Designing a nanobody against a chlamydial 8-oxo-dGTP diphosphatase

This site on the 8-oxo-dGTP diphosphatase of Chlamydiia mixes aromatic rings and prolines with charged and polar groups. A binder must cover the nonpolar surfaces without leaving the polar ones short of partners. All structures and binding outcomes here are computed, not measured.

Target: MNDSHVKLSVYGILVDKNNKILLQKRANTSYANGWWSFPGGHVEQGESLSAALIRELSEELGVVADPESCHFSLTLIRKPQQTKRYVNFFYVIKQWQGDPVISDNKASQIDFLSQSELPDPILPYIKEAISLIDQGIQFYESEH

Starting nanobody: EVQLVESGGGLVQAGGSLRLSCVASGITLSSEALAWYRQPPGNERDWVATIEDDKTHYADSVKGRFTVSRDNAKNTLYLQMNSLEPEDTATYYCWDPFEEIWGQGTLVTVSS

The two are predicted to dock like this:
Amino acid sequence: MNDSHVKLSVYGILVDKNNKILLQKRANTSYANGWWSFPGGHVEQGESLSAALIRELSEELGVVADPESCHFSLTLIRKPQQTKRYVNFFYVIKQWQGDPVISDNKASQIDFLSQSELPDPILPYIKEAISLIDQGIQFYESEH
Amino acid sequence: EVQLVESGGGLVQAGGSLRLSCVASGITLSSEALAWYRQPPGNERDWVATIEDDKTHYADSVKGRFTVSRDNAKNTLYLQMNSLEPEDTATYYCWDPFEEIWGQGTLVTVSS
Repeated sequence: MNDSHVKLSVYGILVDKNNKILLQKRANTSYANGWWSFPGGHVEQGESLSAALIRELSEELGVVADPESCHFSLTLIRKPQQTKRYVNFFYVIKQWQGDPVISDNKASQIDFLSQSELPDPILPYIKEAISLIDQGIQFYESEH
Repeated sequence: EVQLVESGGGLVQAGGSLRLSCVASGITLSSEALAWYRQPPGNERDWVATIEDDKTHYADSVKGRFTVSRDNAKNTLYLQMNSLEPEDTATYYCWDPFEEIWGQGTLVTVSS
């Protein structure tokens, strides 16, 4: 089986002073429109994980984060259809410049939400990531 | 072979109704979340409706007119579309978020 379809993605979990996390409802994209997720995206060729994360936060939310403020939390490997590999890196960010806004038309809604009151529908692997991070798990290979 | 197969599309007059089906083969549809999307001609796929356990969610443009449901024993997802408008013209797809698979789509054309 050829594994040439491995995709690397970064996600930013912005946490405000009330311990709420920023989620966005996806819109105008090729994937999962209508579902809630974290801001983030694919790591581009030649790009480090932190550079990709900072770029995505600027593009999607209009905020500026220092690399030193982006704290690694979880690597989640997904295997949809058992033939694809997605490696998703999740970072927690507690400091940034600017107020988050929808900046690139790829979300219809953003909110800071309590982890006990997650919105519906939320992508299953995003919900899984929240649960794993809450448990202190830093590496997980999903069944899917 | 893993497949999702949509059916039930066709040509209908404005104000009419259609019921779409999505049958899975080679896998069991997720019992937690399933969704319908549509792709209007020349546009990207738009979310239409989601069913998650017993909860349903709809795009604003279809609320009150469309109903999503499923029959897990038949491994089938349904979309009942009432009061159809020309703006509902699209290819309709079902989607399983756990396996991240799409069907081939079924075309719905609503004429004025």

Numbering is sequential along each chain, not by an antibody scheme. Every substitution is made in the template, the best nanobody so far.

Mutant 1. Problem: Which is predicted to bind more tightly, the F98M mutant or the template? Solution: The mutant, which becomes the template. In CDR3, F98 rests against the target's P124 and H144. Methionine keeps both contacts and adds the target's Y125, perhaps because it is flexible. The binder's A35 and E100 also gain contacts with the target's W35 and Y86, respectively.

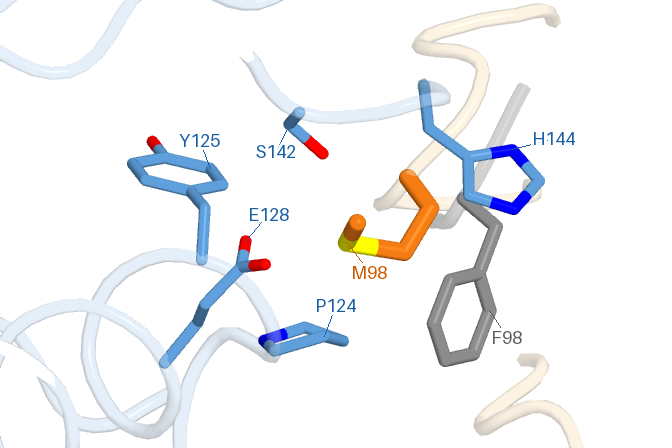
F98M, with the old side chain in gray, the new in orange, and target residues including P124, Y125 and H144 in blue. These views use one predicted model apiece and draw its polar contacts as dashes; the discussion ignores those that don't recur across predictions.

Mutant 2. Problem: Is M98Y bad news for predicted binding? Solution: No, it is good news, and Y98 is carried forward. Tyrosine still touches the target's P124 and H144, but the contacts just gained with Y125, W35 and Y86 disappear. The contacts do not explain the improvement.

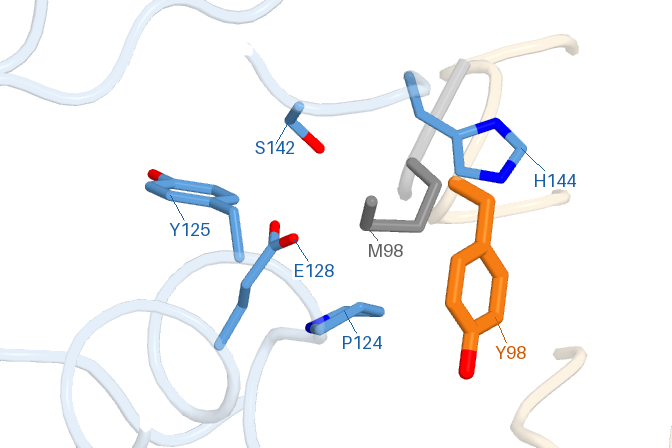
M98Y near target residues P124, Y125 and H144.

Mutant 3. Problem: After A35H, is the nanobody expected to attach better? Solution: No, far less well. The binder's A35, in CDR1, only grazes the target's W35. With histidine, no reliable complex emerges, possibly because there is no room for a polar ring.

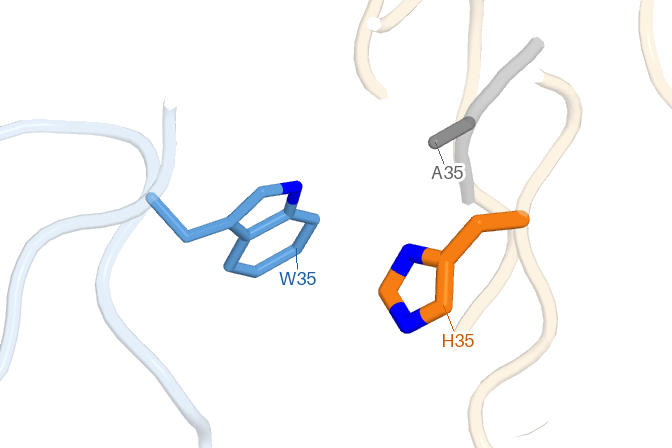
A35H beside the target's W35.

Mutant 4. Problem: Would E99N compromise the modelled hold on the target? Solution: Yes, severely. E99, in CDR3, hydrogen-bonds to the target's H144 and to the backbone of its Q81. The mutant cannot be placed with confidence. Asparagine is shorter and neutral, and may be unable to bridge these partners.

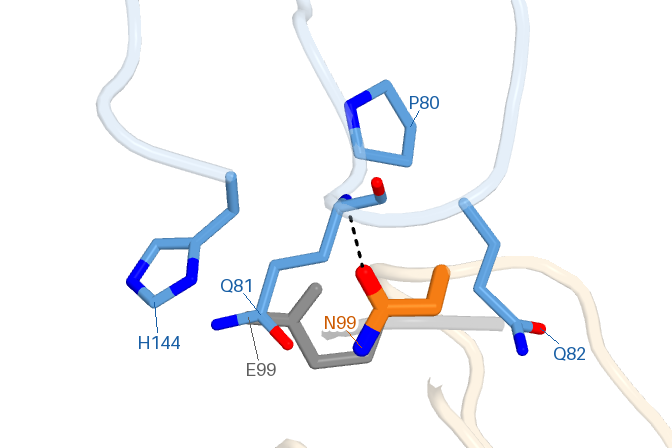
E99N near target residues Q81 and H144.

Mutant 5. Problem: Is E100L predicted to strengthen binding? Solution: No, it weakens it greatly. E100, in CDR3, forms a salt bridge with the target's R78, hydrogen-bonds to its Y31, and lies against Y31 and P80. Leucine can supply neither polar interaction, which plausibly explains why no dependable binding arrangement appears.

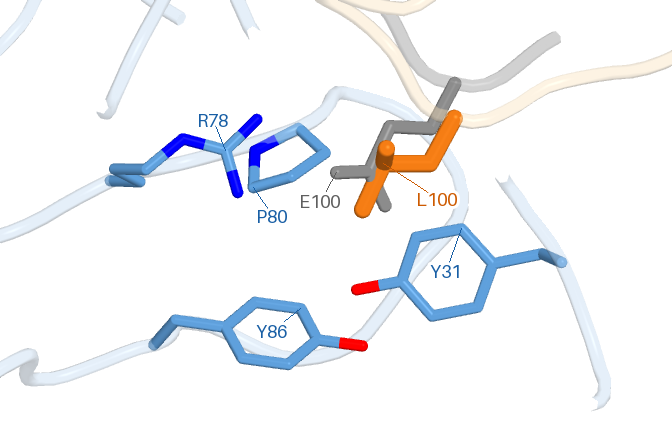
E100L among target residues Y31, R78 and P80.

Mutant 6. Problem: Between the E99K mutant and the template, which has the tighter computed binding? Solution: The template, by far. Lysine reverses the charge and cannot accept hydrogen bonds as E99 can from the target's Q81 and H144. That is a likely cause, though the mutant's position is too uncertain to show new contacts.

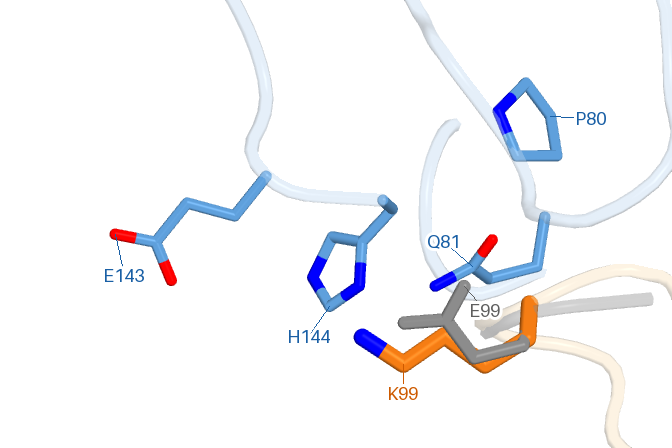
E99K near target residues Q81 and H144.

Mutant 7. Problem: Does Y98Q harm predicted binding? Solution: Yes, and Y98 stays. Glutamine still touches the target's P124 and H144. Elsewhere, the binder's A35 and E100 regain the target's W35 and Y86, while its I101 loses the target's Q81. A polar amide probably covers proline and histidine rings less well than tyrosine does.

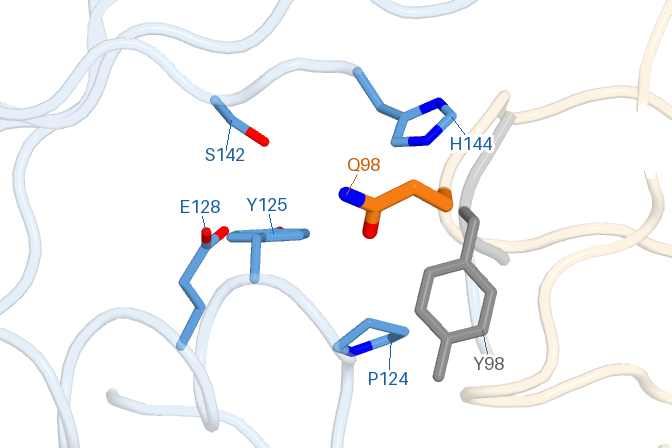
Y98Q near target residues P124 and H144.

Mutant 8. Problem: Does T50R/H57Y make the nanobody attach better in the prediction? Solution: No, much worse. In CDR2, T50 touches the target's W35 and P121, and H57 its D120 and P121. The mutant yields no credible complex. Two larger side chains may crowd this patch, but neither can be blamed individually.

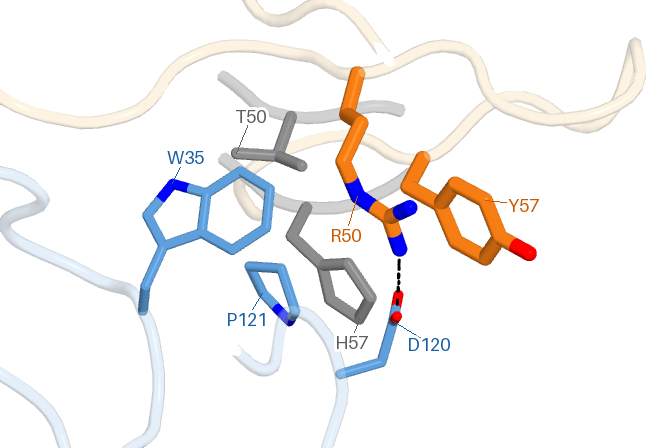
T50R/H57Y near target residues W35, D120 and P121.

Mutant 9. Problem: Is I101H expected to loosen the nanobody's hold? Solution: Yes, greatly. I101, in CDR3, leans on the target's Q81, and with histidine the binding geometry becomes uncertain. So modest a contact hardly explains the loss; isoleucine may also support the shape of the loop.

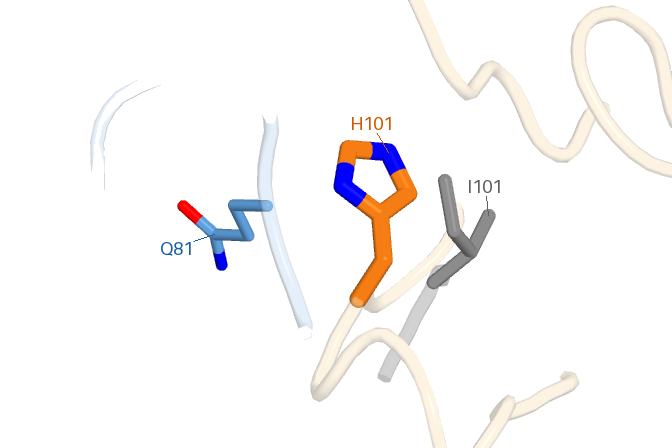
I101H beside the target's Q81.

Mutant 10. Problem: Is H57T likely to strengthen modelled binding? Solution: Yes, and T57 joins the template. Threonine touches the target's D120 and P121, just as histidine does. The smaller side chain may fit more comfortably, but the contacts reveal no cause.

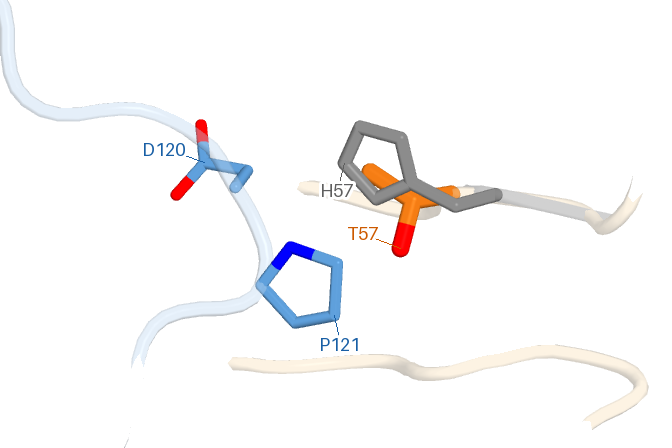
H57T near target residues D120 and P121.

Mutant 11. Problem: Compare A33T/E100P with the template: which is predicted to bind more tightly? Solution: The template. In CDR1, A33 just brushes the target's W35, whereas T33 sits against W35 and P124. P100 still touches the target's Y31 but loses the hydrogen bond to it, the R78 salt bridge and the P80 contact. Other contacts shift too: the binder's I27 and T28 reach the target's Q81, while its T50 and P97 lose P121 and W35, respectively. The missing carboxylate is a plausible culprit, but neither substitution is tested alone.

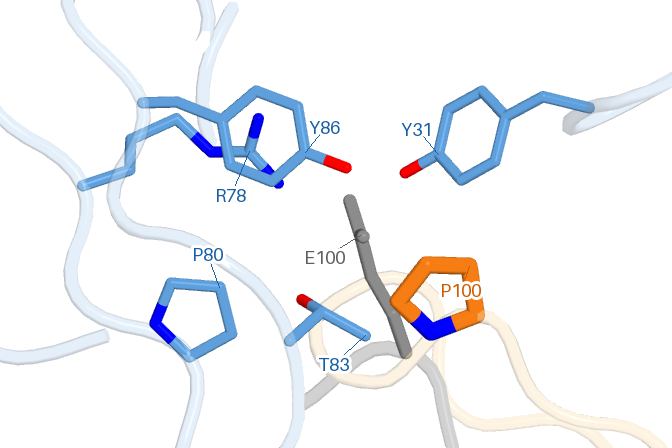
E100P among target residues Y31, R78 and P80.

Mutant 12. Problem: Is E99Y bad news for computed binding? Solution: Yes, very bad. Y99 lies against the target's H144 without hydrogen-bonding to it, and holds the target's Q81 only through a bond between backbones. With asparagine and lysine also faring badly, glutamate's combination of reach and negative charge appears to matter.

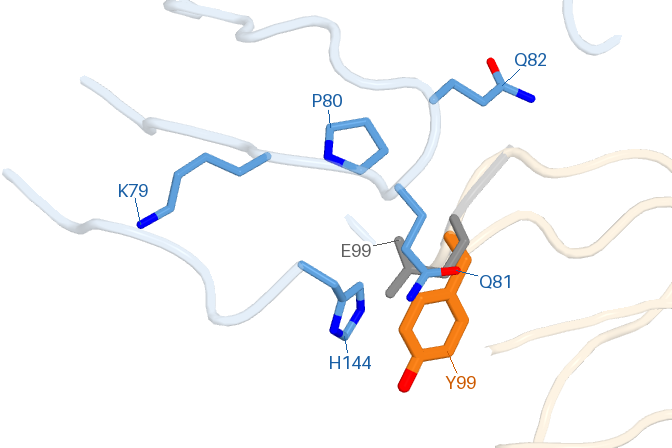
E99Y near target residues Q81 and H144.

Mutant 13. Problem: With T57 now present, is Y98Q predicted to improve attachment? Solution: No, it again attaches less well. Glutamine keeps the target's H144 but this time loses P124. The binder's E100 gains a hydrogen bond to the target's Y86, which apparently does not compensate.

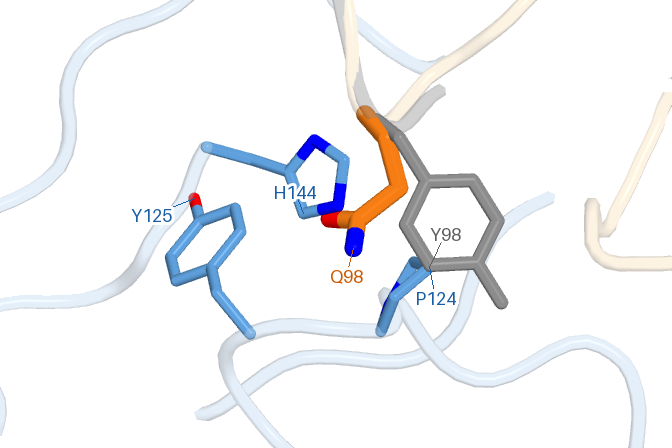
Y98Q near target residues P124, Y125 and H144.

Mutant 14. Problem: Would W95Y compromise the predicted hold? Solution: Yes, badly. W95, in CDR3, spans the target's Y31, A32 and W35, while tyrosine reaches only Y31. The binder's E100 also trades its hydrogen bond to the target's Y31 for one to Y86. Tryptophan's broad double ring seems necessary to cover this patch.

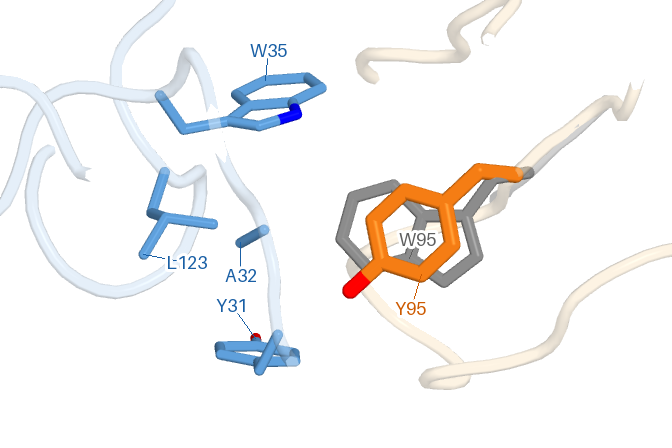
W95Y among target residues Y31, A32 and W35.

Mutant 15. Problem: Is P97A/Y98L expected to strengthen binding? Solution: Yes, and both substitutions enter the template. In CDR3, A97 retains proline's contacts with the target's W35 and P124, and L98 retains tyrosine's with P124 and H144. Smaller nonpolar side chains may settle more closely here, but the partners are unchanged and the credit cannot be divided.

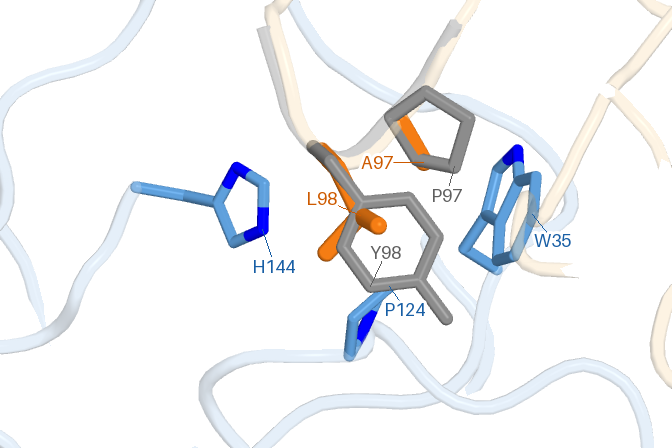
P97A/Y98L near target residues W35, P124 and H144.

Mutant 16. Problem: Which binds more tightly in the model, the A97V mutant or the template? Solution: The template, so A97 stays. Valine keeps the target's W35 and P124, but the binder's A33 and A35 both lose W35, and its E100 switches its hydrogen bond from the target's Y31 to Y86. The branched side chain may wedge the surfaces apart.

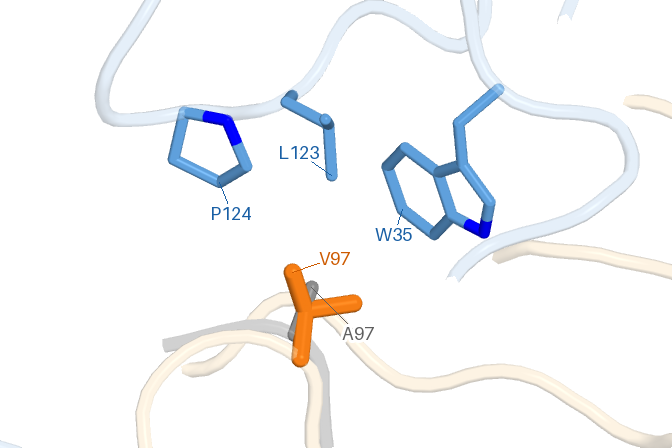
A97V near target residues W35, L123 and P124.

The best design comes from mutant 15 and carries H57T/P97A/F98L relative to the start. It is predicted to bind far better than the starting nanobody, and its interface is modelled with confidence.

Final nanobody: EVQLVESGGGLVQAGGSLRLSCVASGITLSSEALAWYRQPPGNERDWVATIEDDKTTYADSVKGRFTVSRDNAKNTLYLQMNSLEPEDTATYYCWDALEEIWGQGTLVTVSS

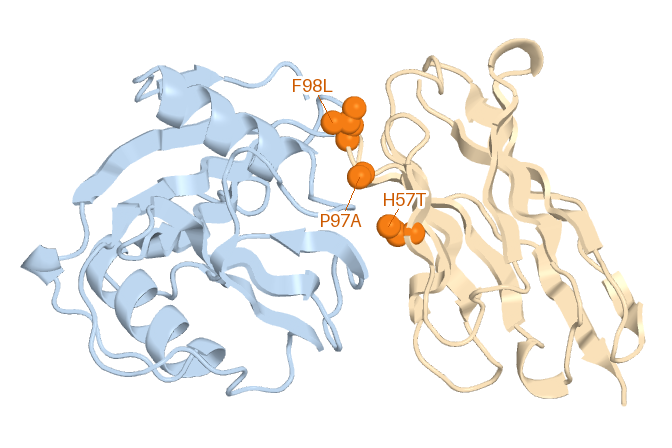
The final complex, with the target in pale blue, the nanobody in pale orange, and side chains that differ from the start as orange spheres.

What does this target want from a binder? Around the target's W35, the predictions favor the binder's broad W95 alongside small side chains, A35 and A97. Against the target's P124 and H144, they favor nonpolar surface at binder position 98, with leucine, paired with A97, doing best. At the target's D120 and P121, they prefer threonine to histidine at binder position 57.

They also favor keeping both CDR3 glutamates: E99 for the target's Q81 and H144, and E100 for its R78 and Y31. The binder's Y37, W47, E52 and K55 contribute contacts, including salt bridges from E52 to the target's K127 and from K55 to its D120, but are never varied.

In the binder, the predictions argue against replacing either CDR3 glutamate, shrinking W95 to tyrosine, or introducing histidine at 35 or 101, valine at 97, glutamine at 98, or the bulky pair T50R/H57Y.